# Minibinder variants against an outer membrane protein

The target is a virulence-related outer membrane protein from Enterobacterales.

Target sequence: MKMKKTAAAALILAGSFLGGQSAMAESQTVSIGWAHSSIEDANDLNGVNLQYRYEFNSSWGLMGSFTWMEGDETVRGGFYKSDVKEKYYSLMAGPTWRINDWASLYGALGFANTDVKEHIRYDGGYSGEHSENVTSLAWGAGVMFNPVENLSLNVGYEGTNADYWGKTHAINGFSVGVGYRF

Starting binder sequence: DIGMKAFLLTMYHTKLLFNAIIDYIEADDDEDEEALLAKFASDVRKIVKDYREKLAKLLEEAKKANQ

Predicted starting complex, target first:
Amino acid sequence: MKMKKTAAAALILAGSFLGGQSAMAESQTVSIGWAHSSIEDANDLNGVNLQYRYEFNSSWGLMGSFTWMEGDETVRGGFYKSDVKEKYYSLMAGPTWRINDWASLYGALGFANTDVKEHIRYDGGYSGEHSENVTSLAWGAGVMFNPVENLSLNVGYEGTNADYWGKTHAINGFSVGVGYRF
Amino acid sequence: DIGMKAFLLTMYHTKLLFNAIIDYIEADDDEDEEALLAKFASDVRKIVKDYREKLAKLLEEAKKANQ
């Protein structure tokens, strides 16, 4: 259910920016990529990163980034088994700076939401659930390349600190993507 | 300062979009999915339109300052 909603949200975001913004931009870029991160003292997350870039002129632009990732892990004790699932969403925006015809930089700030669910099963069939959802500030930076005018490649970093279950968990990740510049 | 105004405008609309996204994704599974999607699409359209209009005004002010 949430995976279909996430895909729908991504499509609506992309469509809204493409449909309404082209008259103001010198160039626009839409990108999709793979996202990977690790949560401090926990497992890795994998998912998708979407980026949109709007260039005002030959030097400056604006970018937006939407990331979603998921992960899971199993912890086993003497009399119990615990399954933990994590879902991560982020939305960030910030400036881009074009260094030359083929290279640009960006920096971004925004928000991340981390949803963590635990399902505990005890020997003898008793079970329980615990969940937490937290919103935190997110930051990122990266590079964008244009080997030719219409092709974009990107590599980025993003990070956040998510406070849940009585502890601050650092989440650090990277993304690699490809896009079309028009 | 035009740069600071553009930054604050962008962060404000990023927050609005983020809230709309989370509200849509986290909505109750028993609710009408078509209505939820329509509301979300409408919310995003309004936020992007408002951002675009206000950003355009700031860019126009920057052009006048260069004259």

All structures and changes in binding below are computed predictions, not measurements.

## Step 1: F18Y

The starting binder is the first reference, the best design so far. Its F18, in helix 1, packs against target S90, L91, F111, A112, N113 and T135. The predicted interface with F18Y is likely worse than that of the reference.

The tyrosine forms hydrogen bonds to target T135 and the A112 backbone but loses S90 and L91. The new bonds apparently do not repay the lost packing and the cost of burying a hydroxyl. F18 stays.

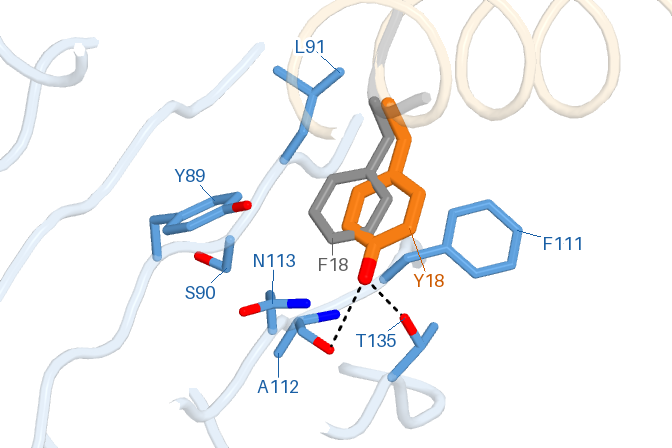
F18Y, with the old side chain in gray, the new one in orange and target residues including L91, A112 and T135 in blue. These views use one predicted model apiece and draw its polar contacts as dashes; the description keeps to bonds found in a majority of the models.

## Step 2: F18S

Next comes F18S, which puts a small polar residue in place of the ring lying against target L91, F111 and their neighbors. It is predicted to hurt binding badly.

The variant has no reliable binding pose. Serine probably leaves most of this broad patch uncovered, and F18 stays.

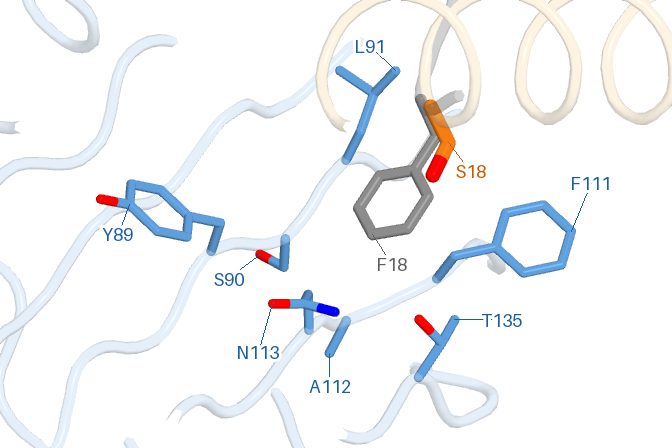
F18S laid onto the reference pose, near target L91, F111 and N113.

## Step 3: T14Q

Binder T14, one turn from F18, rests against target L91 and F111. Per the model, T14Q probably impairs recognition of the target severely.

The binder cannot be placed with confidence, so the new contacts are unknown. A long polar side chain may fit poorly where compact threonine meets two hydrophobic residues. The reference is unchanged.

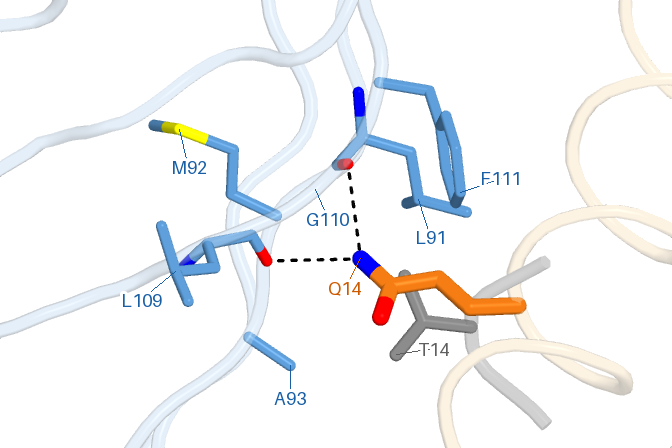
T14Q beside target L91, A93, L109 and F111.

## Step 4: T14L+Y24F

Binder T14 touches target L91 and F111, while Y24, near the end of helix 1, touches target K5, A8 and A9. After T14L+Y24F, the binder is expected to hold the target more loosely than the reference does.

The pose is uncertain. Leucine may be too bulky, or the tyrosine hydroxyl may matter, but this pair cannot separate the two. Neither substitution is kept.

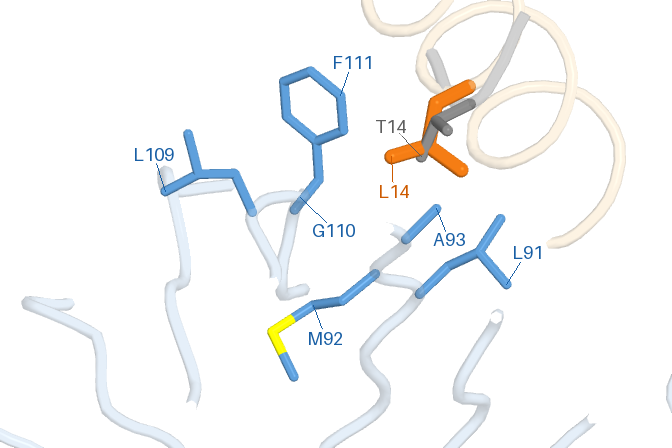
T14L with target L91, M92, A93 and F111.

## Step 5: T10I

Binder T10, in helix 1, only grazes target L62 and A93. With T10I, the binder is predicted to bind more strongly than the reference.

Isoleucine packs against target L62. It keeps the branched shape of threonine but replaces the hydroxyl with a longer hydrocarbon arm, which plausibly suits this nonpolar spot. T10I enters the reference.

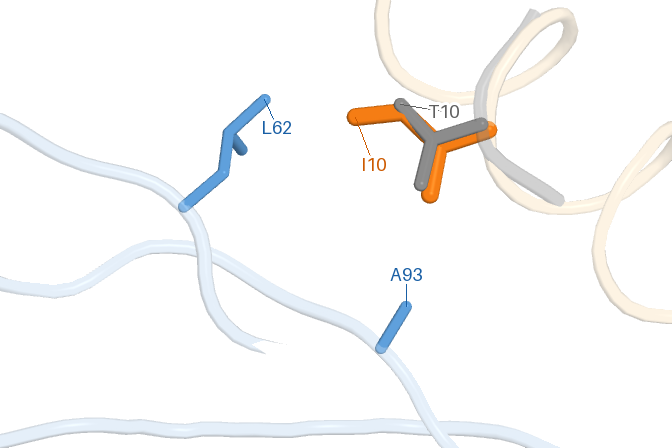
T10I next to target L62 and A93.

## Step 6: M11W+Y24D

In the reference, binder M11 lies against target A93 and L109, and Y24 faces the target helix around K5 and A8. The computed interface with M11W+Y24D is likely far worse than that of the reference.

No dependable pose emerges. Tryptophan could crowd its site, and aspartate trades an aromatic surface for a short charged group. Either or both may be responsible, and both are dropped.

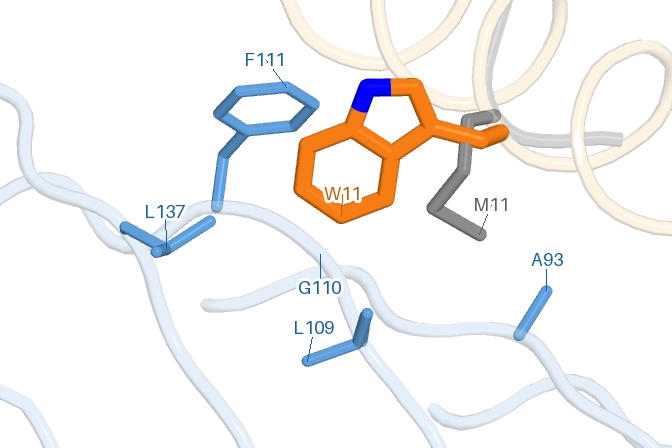
M11W among target A93, L109, F111 and L137.

## Step 7: D23G+L59V

Consider D23G+L59V: binder D23 in helix 1 has no lasting target contact, and L59 in helix 2 just brushes target M24. The pair leaves predicted binding about the same.

Neither new residue engages the target steadily, although binder R52 gains packing against target G20. Both positions seem peripheral in this design, and the reference stands.

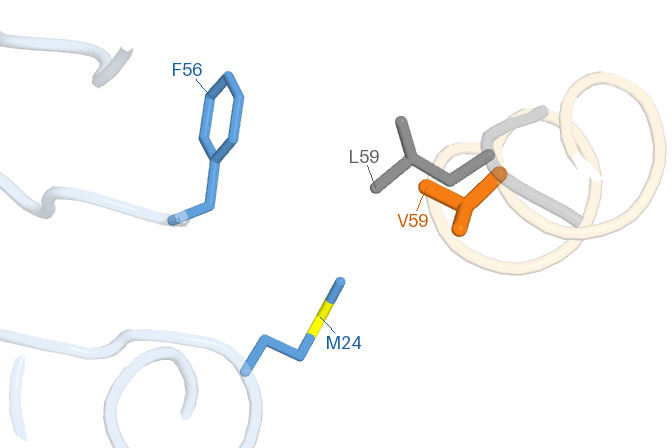
L59V with target M24 and F56.

## Step 8: I22E+V44L

Binder I22 in helix 1 contacts target Y89 and N113, and V44 in helix 2 contacts target I12. Per the model, I22E+V44L probably impairs recognition.

Glutamate forms hydrogen bonds to target N113 and T135, and leucine reaches target I12 and L13. Binder F18 and I21 gain target Y89, and R52 gains target G20, while F18 loses target S90 and A41 loses target I12. Partly burying a charge may be costly, or leucine may disturb the neighboring packing. The cause is unresolved, and neither is kept.

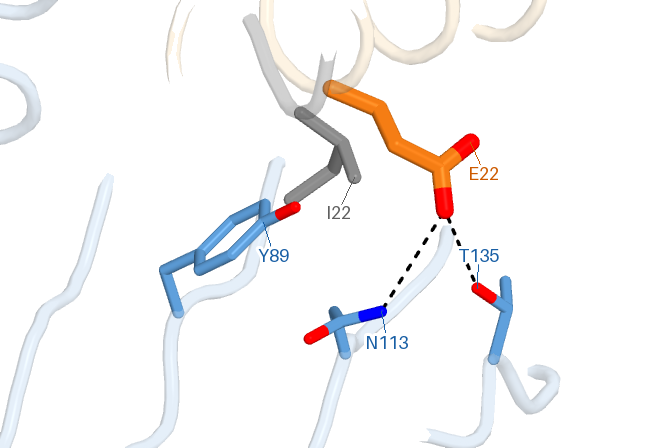
I22E near target Y89, N113 and T135.

## Step 9: I22T

Binder I22, against target Y89 and N113, now changes alone. After I22T, the modelled binder holds the target more tightly than the reference does.

Threonine forms a hydrogen bond to target Y89. Binder F18 and I21 also pick up Y89, and E26 gains a salt bridge to target K2, while M11 loses target A93 and F18 loses target S90. A small, neutral polar residue seems to suit the tyrosine hydroxyl here. I22T joins T10I in the reference.

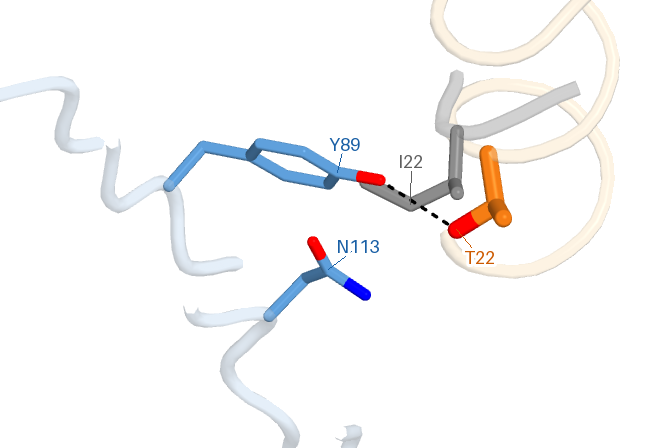
I22T beside target Y89 and N113.

## Step 10: Y51F+L55F

In binder helix 2, Y51 makes only slight contact with target L62, and L55 packs against it. The Y51F+L55F binder is computed to bind more strongly than the reference.

F51 now packs against target L62, while F55 lies against target Y54 and F56. The two rings appear to cover more hydrophobic surface together, though neither can be credited alone. Both are carried forward.

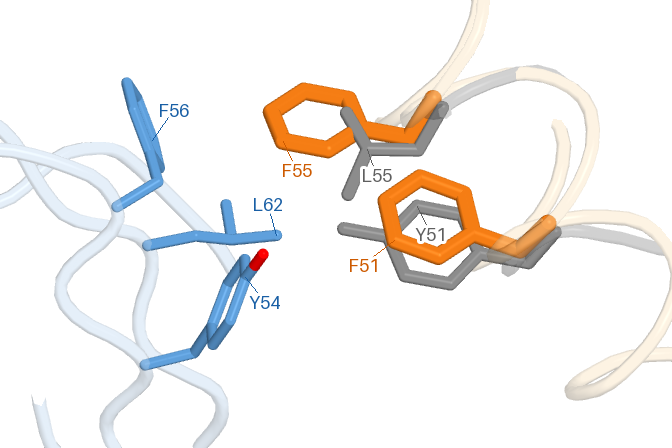
Y51F+L55F with target Y54, F56 and L62.

## Step 11: I10T

I10T restores the starting residue where binder I10 packs against target L62 and A93. The predicted interface is likely about equal to that of the reference.

Threonine only skims those residues, but binder M11 gains target A93 and F55 gains target L62. These neighbors may compensate, which would explain why isoleucine matters less here than in step 5. The reference keeps I10.

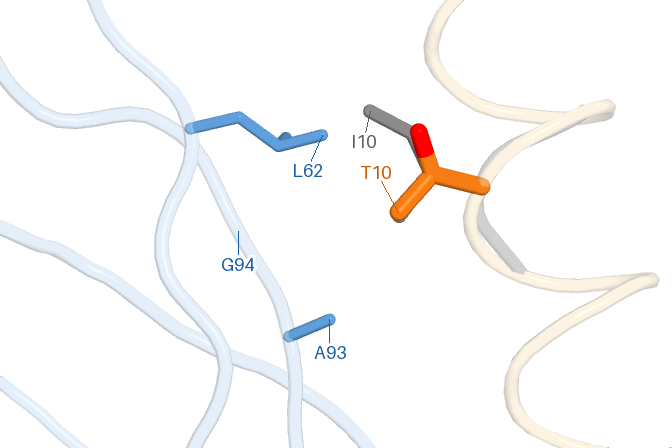
I10T near target L62, A93 and G94.

## Step 12: R52F

Binder R52, in helix 2, forms a hydrogen bond to the backbone of target F17 and leans on G20 and Q21. R52F makes no appreciable difference to predicted binding.

Phenylalanine contacts target F17, G20, Q21 and Y54, while binder I25 loses target K2. The added packing may roughly offset the lost hydrogen bond. R52 stays.

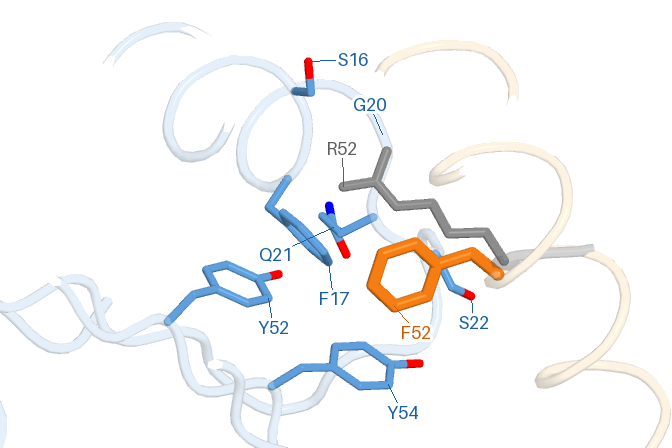
R52F among target F17, G20, Q21 and Y54.

## Step 13: F18H+F51R

Binder F18 covers target Y89, L91, F111, A112, N113 and T135, and F51 sits on target L62. According to the model, F18H+F51R probably impairs recognition greatly.

There is no trustworthy pose to inspect. Both substitutions bring polar groups to sites of hydrophobic packing. That fits the earlier results at position 18, but the share of each is unknown. Both phenylalanines stay.

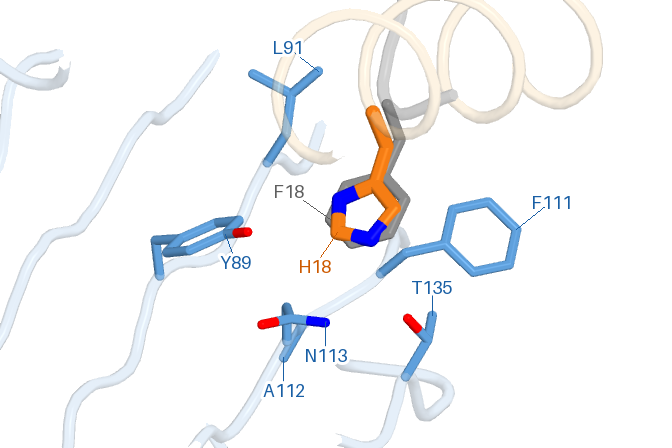
F18H with target Y89, L91, F111 and N113.

## Step 14: E26P

At the end of helix 1, binder E26 forms a salt bridge with target K2 and hydrogen bonds to Y89 and N133. After E26P, the binder is predicted to hold on more loosely than the reference.

Proline keeps only a glancing contact with target Y89, and binder I25 loses target K2. The missing polar interactions are the likely cause, and proline may also distort the helix end. E26 stays.

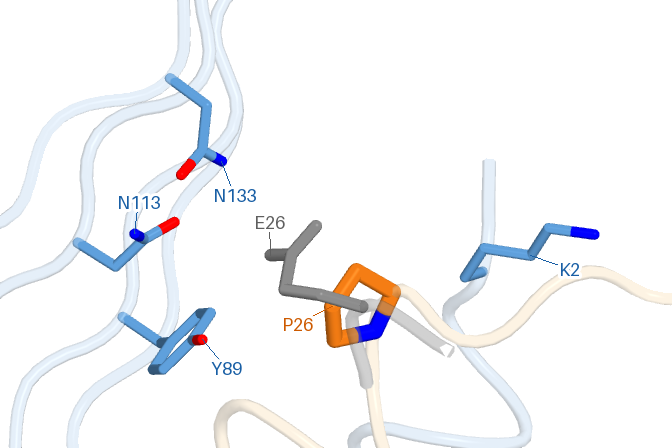
E26P near target K2, Y89 and N133.

## Step 15: T14L+L59V

Binder T14 rests on target L91 and F111, and L59 now packs against target F56. With T14L+L59V, the binder is expected to bind far more weakly than the reference.

L14 touches target L91, M92, A93 and F111, but V59 has no steady contact. Binder I10 loses target A93, and E26 loses its hydrogen bond to target Y89. Extra bulk at position 14 may shift helix 1, consistent with steps 3 and 4. L59V also removes packing that is absent in step 7, so either could contribute. Neither is kept.

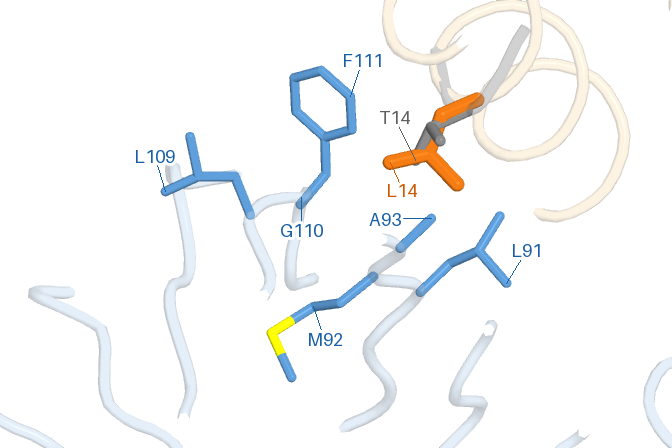
T14L against target L91, M92, A93 and F111.

## The best design

The design from step 10 ranks best. It carries T10I+I22T+Y51F+L55F, has a confidently modelled interface and is predicted to bind far better than the start.

Final sequence: DIGMKAFLLIMYHTKLLFNAITDYIEADDDEDEEALLAKFASDVRKIVKDFREKFAKLLEEAKKANQ

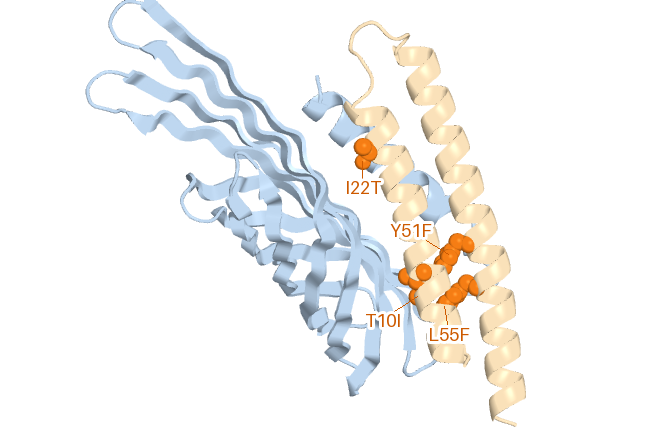
The final complex, with the target in pale blue, the binder in pale orange and the side chains that differ from the start as orange spheres.

## What this target wants

The predictions favor a mostly hydrophobic face on binder helix 1, laid across the target strands around L91, L109 and F111. Phenylalanine at binder position 18 outranks both tyrosine and serine. Compact threonine appears to suit position 14, since every variant with a larger residue there ranks lower. Isoleucine at 10 helps against target L62, although its advantage fades once F51 and F55 are present.

Toward the end of that helix, the predictions favor polar side chains: threonine at 22 for target Y89, and glutamate at 26 for target K2, Y89 and N133. On helix 2, binder L37, F40, A41 and V44 surround target I12, and phenylalanines at 51 and 55 are favored as a pair against target L62, Y54 and F56. Position 52 accepts arginine or phenylalanine.

The predictions argue against polar residues at 18, extra bulk at 14 and proline at 26. New charges at 22, 24 and 51 also accompany weaker predicted binding, though each appears only alongside another substitution. An added hydrogen bond or contact is not enough to improve a design when it comes at the expense of existing packing.